The target was cobalamin biosynthesis protein.

Target sequence: MTTWDLVGMQHHILLCNGSSCMKKGAEEVTLAVRDEIEKLGLDEQIHTTRTKCNGRCKDACVVTAYPTGNWYNVPDEAAARTVVQELMQDGPKAHRVYTMQEGAIIRTEETPAIKGIAKNK

Starting minibinder sequence: SKAKELLNIFRVILNQLPVQQARIERLKREGIPRSDPRWIRYRRRIRYHREVVREMIKRGIMVKEAKEVLAILERQLKQL

Backbone model:
Amino acid sequence: MTTWDLVGMQHHILLCNGSSCMKKGAEEVTLAVRDEIEKLGLDEQIHTTRTKCNGRCKDACVVTAYPTGNWYNVPDEAAARTVVQELMQDGPKAHRVYTMQEGAIIRTEETPAIKGIAKNK
Amino acid sequence: SKAKELLNIFRVILNQLPVQQARIERLKREGIPRSDPRWIRYRRRIRYHREVVREMIKRGIMVKEAKEVLAILERQLKQL
């Protein structure tokens, strides 16, 4: 059980550890993200959280970063490390499936992704 | 590309140099025992940064700046 002091945090990375992402290597992705943060000395600026499923399982492994609102389809350790390396410059465009613009999530064209089930009723 | 990767990391290294220096000075000022994992963690981090700048020099990427940073990183390692 750990309670972190988050004062000074600038970025929050959410690492999907739901069943589908775990089958696609989410543990390795999680460890790579955390190792890169440590190696770059960014632990005070970047906080990471393991989550359950984020509802985008076709994008496994799912990694999101706020406040940018970027959602990533992260296929491997190298892509995971790139997210960290570029996060201080608004994050990479590679593997990005969504970003936040004017308070709303929009699709990006850099990484085509399945739209998914419509939420309207 | 490898060059884009190295430059992305280099920007972080540059911003972290004074921060890492302050961390080293705090370790010593507060008398943190050598058994504390921060000693090993800081050396590992600085060695990684050194590897990045050495690779930049080898590839001819921002060589003057990379050499200046290399000298700073070597001085930081000597303090640990």

All structures and binding effects described here were predicted by computation, and none was measured.

## Candidate 1: R45N

Replacing R45 with asparagine in binder helix 2 was predicted to be beneficial. The shorter side chain kept the hydrogen bond to the backbone of target E38 and the packing against G41, but gave up the E38 salt bridge and the K39 contact. Binder V12 gained contact with target Q85, and binder Q16 with target G41 and L42, while binder R41, Y48 and H49 lost contacts. A compact amide may have let helix 1 settle closer to the target. This candidate became the running best.

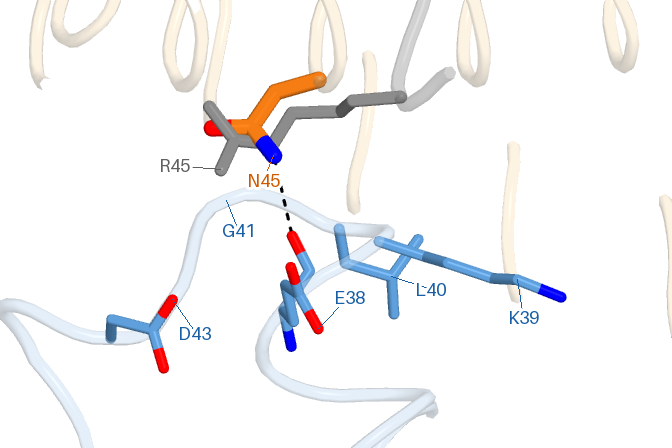
R45N is shown with the old side chain in gray, the new one in orange, and target E38, K39, L40, G41 and D43 in blue. Dashes in these pictures mark polar contacts in a single prediction; the text counts only contacts that most of the models share.

## Candidate 2: V12Y

With V12Y in binder helix 1, the modelled interface deteriorated sharply. Valine had nestled against target L40, L42 and Q85, whereas the tyrosine variant could not be placed reliably. The large ring probably did not fit this mostly hydrophobic patch, and V12 stayed.

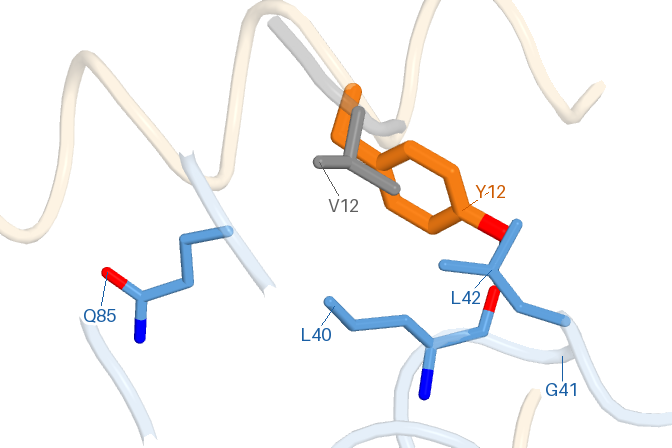
V12Y is shown beside target L40, G41, L42 and Q85.

## Candidate 3: R23Y

R23Y, further along binder helix 1, came out behind the running best in the prediction. Arginine had formed a salt bridge with target E44 and hydrogen bonds to Q45 and the G41 backbone. The variant's position on the target was uncertain, but tyrosine presumably could not supply the same charge and spread of hydrogen bond donors. R23 was retained.

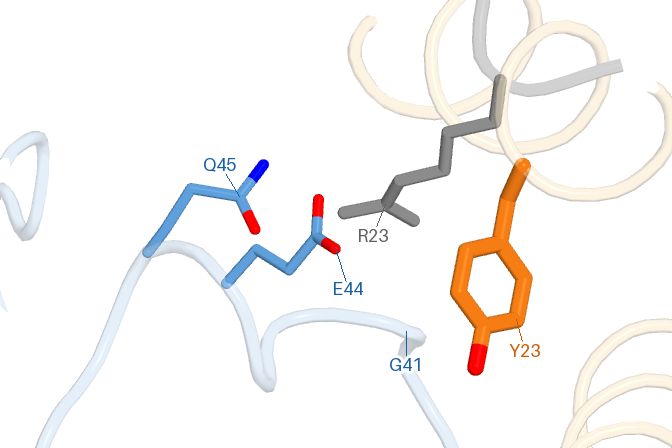
R23Y is shown with target G41, E44 and Q45.

## Candidate 4: Y48F

The replacement Y48F in binder helix 2 was predicted to be neutral. Either ring lay against target K39 and L40, suggesting that the hydroxyl added little in this design. Binder I9 also picked up contact with target L40, with no evident benefit. The running best kept Y48.

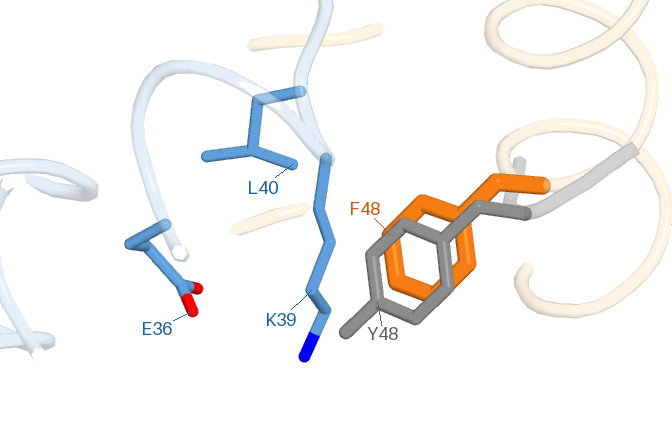
Y48F appears next to target E36, K39 and L40.

## Candidate 5: N8E and V19A

Together, N8E and V19A in binder helix 1 were predicted to destabilize the complex. Binder N8 had touched and hydrogen-bonded to target E86, while binder V19 had only grazed target Q45. No dependable arrangement emerged for the variant. Repulsion between the new glutamate and target E86 was a plausible cause, although the two replacements were not tested separately. Both were dropped.

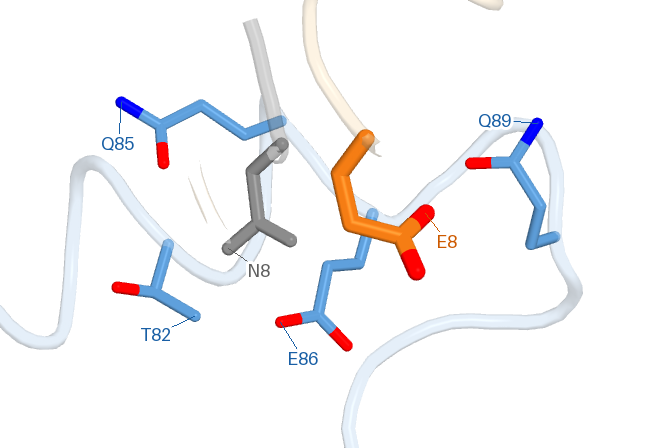
N8E is shown among target T82, Q85, E86 and Q89.

## Candidate 6: R41K

R41K in binder helix 2 made the modelled interaction stronger. Arginine had formed a salt bridge with target E44, and lysine paired with both D43 and E44. Its compact charged tip may have sat better between these neighbouring acidic loop residues. R41K joined R45N in the running best.

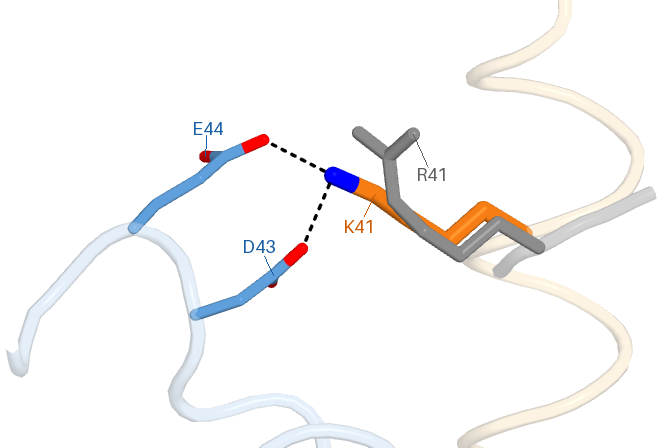
R41K is shown with target D43 and E44.

## Candidate 7: K58R

K58R, later in binder helix 2, came out ahead in the prediction. Neither side chain made a lasting contact with the target, and binder N8 lost its packing against target E86, so the contacts did not explain the gain. The replacement was carried forward.

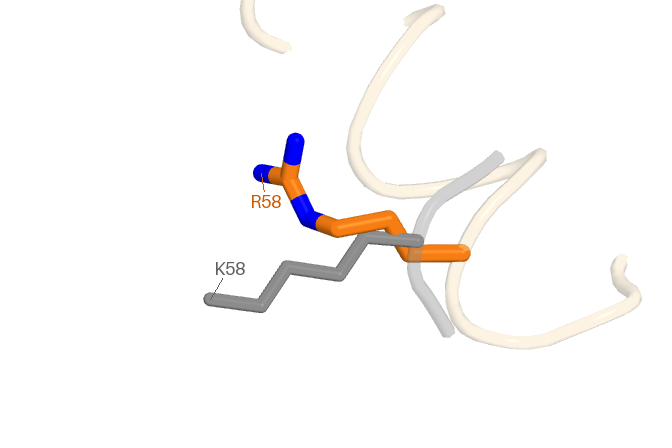
K58R is shown with no target residue near enough to draw.

## Candidate 8: E5R

E5R, near the start of binder helix 1, was predicted to be deleterious. Glutamate had only brushed target Q85. Arginine formed a salt bridge with target E36 but also approached the positively charged R81. Elsewhere, binder K4 gained a salt bridge with target E86, and binder N8 regained its packing there. Repulsion from target R81 may have helped cancel these additions, and E5 remained.

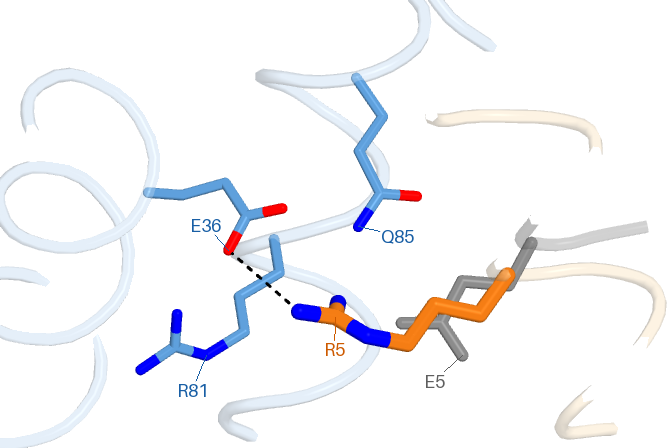
E5R appears with target E36, R81 and Q85.

## Candidate 9: V12A, Q16M, R23P and H49N

Combining V12A, Q16M and R23P in binder helix 1 with H49N in helix 2 made the modelled interaction much weaker. Binder V12 had covered target L40, L42 and Q85. Binder Q16 and R23 had hydrogen-bonded to target Q45 and the G41 backbone, and binder H49 to the backbone of target L40. The variant had no trustworthy placement. Reduced packing, lost polar groups and a proline within a helix could all have contributed, and none of the replacements was kept.

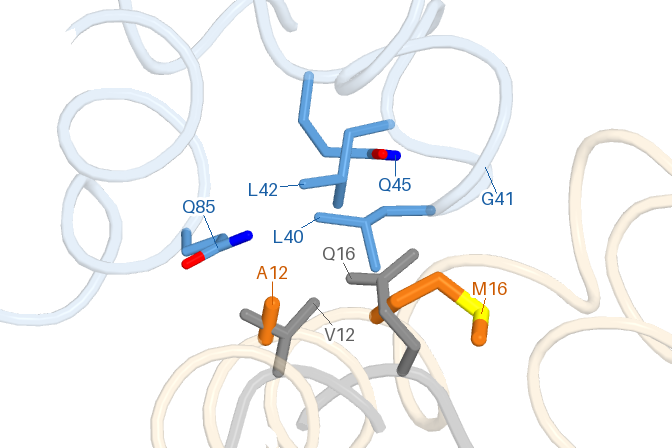
Q16M and V12A are shown with target L40, G41, L42, Q45 and Q85.

## Candidate 10: N8I, R11D, Q16E and K41L

A candidate carrying N8I, R11D and Q16E in binder helix 1 and K41L in helix 2 came out far behind in the prediction. Binder N8 had hydrogen-bonded to target E86, and binder R11 had rested on target Q89. Binder Q16 and K41 had held the target loop from G41 to Q45. The new contacts could not be established. Removing donors and positive charges while adding carboxylates probably suited this acidic surface poorly, though no single replacement could be blamed. The running best was unchanged.

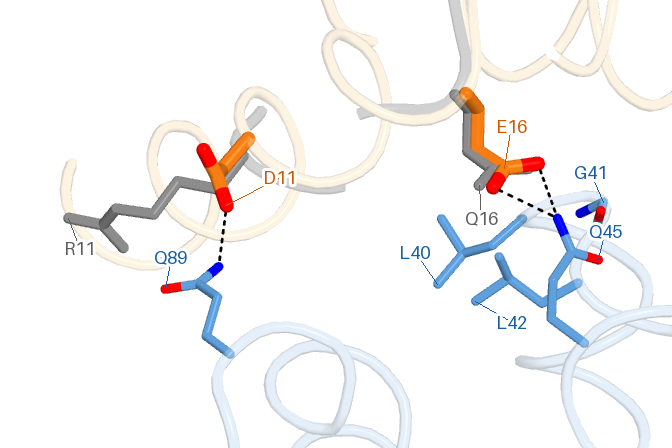
Q16E and R11D are shown with target L40, G41, L42, Q45 and Q89.

## Candidate 11: N15I and H49Y

With N15I in binder helix 1 and H49Y in helix 2, the modelled interface improved. Asparagine had made no persistent target contact, whereas isoleucine lay against target M88. Tyrosine preserved histidine's hydrogen bond to the backbone of target L40 and added packing against that residue. Extra hydrophobic contact was a likely reason, but the share of each replacement was unknown. Both entered the running best.

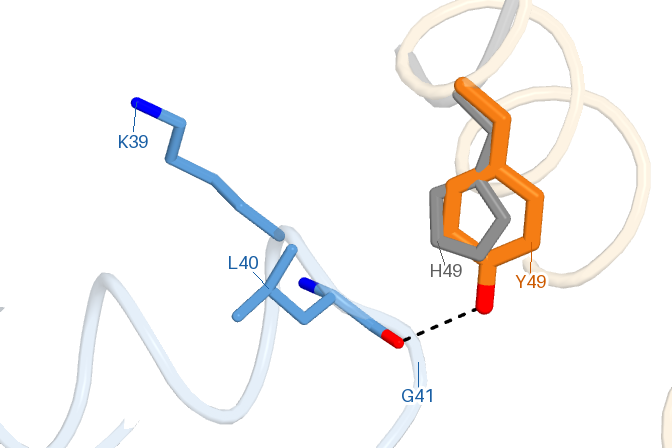
H49Y is shown beside target K39, L40 and G41.

## Candidate 12: E5L

E5L in binder helix 1 was predicted to destabilize the complex. Like glutamate, leucine scarcely reached target Q85, and the hydrogen bond from binder N45 moved from the backbone of target E38 to that of L40. A nonpolar side chain may have found too little to bury here to offset the loss of the carboxylate. It was not adopted.

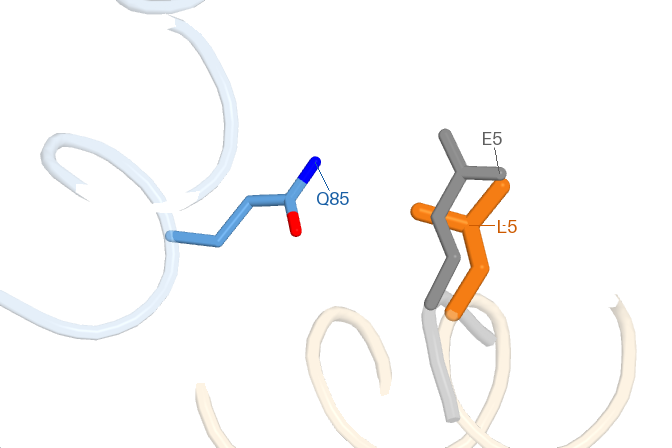
E5L is shown with target Q85.

## Candidate 13: E5F

At the same binder position, E5F was predicted to be strongly deleterious. The ring also made only glancing contact with target Q85, and the backbone hydrogen bond between binder N8 and target Q89 disappeared. Its bulk may have disturbed this end of helix 1, although the contacts did not fully account for so large an effect. Glutamate again stayed.

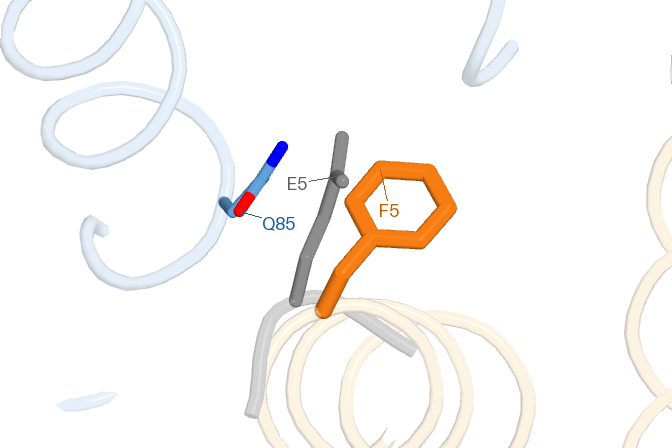
E5F is shown with target Q85.

## Candidate 14: I9H

After I9H in binder helix 1, the modelled interface deteriorated. Isoleucine had leaned on target Q85, while histidine packed against L40 and Q85 and hydrogen-bonded to E36 and Q85. Binder N8 gained a hydrogen bond to target Q85 but lost its backbone bond with target Q89. Burying a polar ring beside a leucine may have cost more than the new bonds returned. I9 was kept.

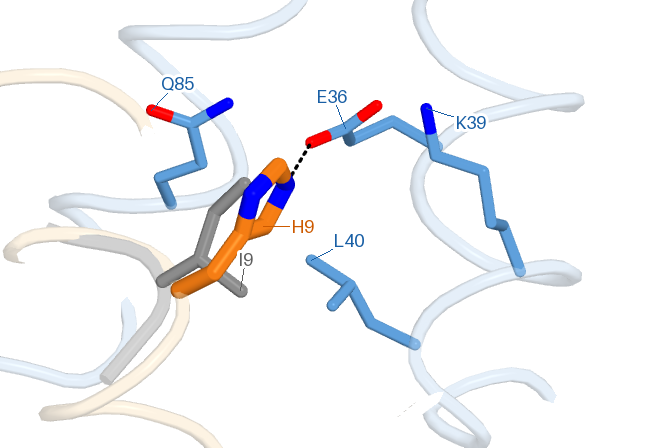
I9H appears among target E36, K39, L40 and Q85.

## Candidate 15: R54Q

R54Q in binder helix 2 came out about level with the running best in the prediction. Neither residue engaged the target consistently, which fitted the lack of effect. This candidate was not taken forward.

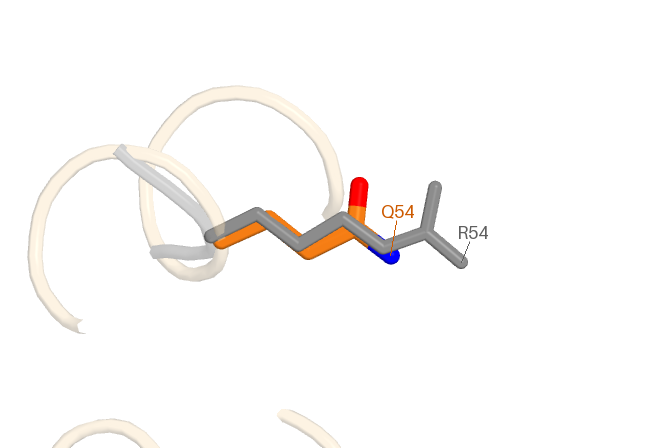
R54Q is shown with no target residue close enough to include.

## Candidate 16: K2R, I46T, R54Q and K78R

The combination of K2R in binder helix 1, I46T and R54Q in helix 2, and K78R in helix 3 was predicted to stabilize the complex. None of these positions held a steady target contact before or after, but binder E5 gained a hydrogen bond to target Q85. The benefit was presumably indirect and could not be assigned to one replacement, although R54Q alone had been predicted to be neutral. All four were kept.

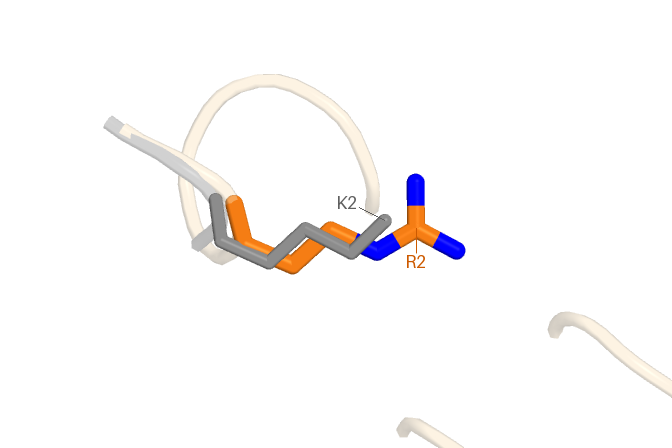
K2R is shown with no target residue within drawing range.

## The final design and what the target wants

Candidate 16 was the overall best and came out far ahead of the starting design in the prediction, with a confidently modelled interface. It carried K2R, N15I, R41K, R45N, I46T, H49Y, R54Q, K58R and K78R.

Final sequence: SRAKELLNIFRVILIQLPVQQARIERLKREGIPRSDPRWIKYRRNTRYYREVVQEMIRRGIMVKEAKEVLAILERQLRQL

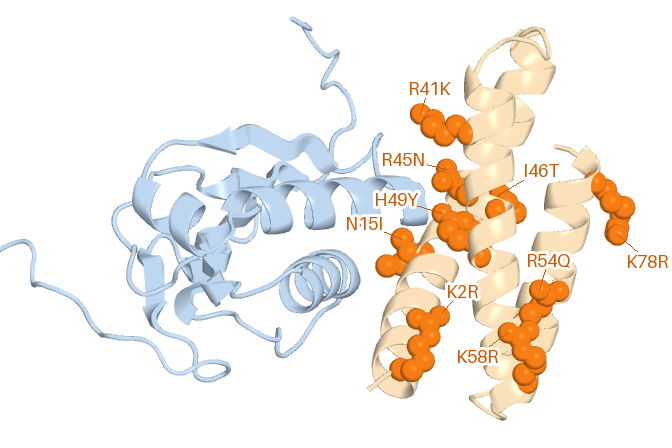
The whole final complex is shown with the target in pale blue, the binder in pale orange, and side chains that differ from the start as orange spheres.

The predictions favored a closely fitted hydrophobic centre over target L40 and L42. On the binder, this meant aliphatic side chains at I9 and V12, with the latter kept small, and an aromatic ring at position 48, where tyrosine and phenylalanine served about equally. Binder I15 and Y49, favored as a pair, added packing against target M88 and L40.

Around that centre, the preferred models matched the target's exposed backbone and acidic side chains with hydrogen bond donors and positive charges. Binder Q16 and R23 bonded to target G41 and Q45, and binder N8 to target E86. Salt bridges linked binder R23 to target E44, binder K41 to target D43 and E44, and binder R44 to target E38. At binder position 45, a short amide reaching the backbone of target E38 was preferred to arginine. Binder R11 and Y42 also contacted target Q89 and E44, respectively, but their individual contributions were not tested.

The predictions disfavored tyrosine at binder positions 12 and 23, histidine at 9, and arginine, leucine or phenylalanine in place of E5. Combinations that put new acidic residues on the binding face or a proline in helix 1 also fell behind. Added contacts alone were a poor guide, since some candidates gained salt bridges or hydrogen bonds and still lost ground in the prediction, while others advanced through replacements away from the interface.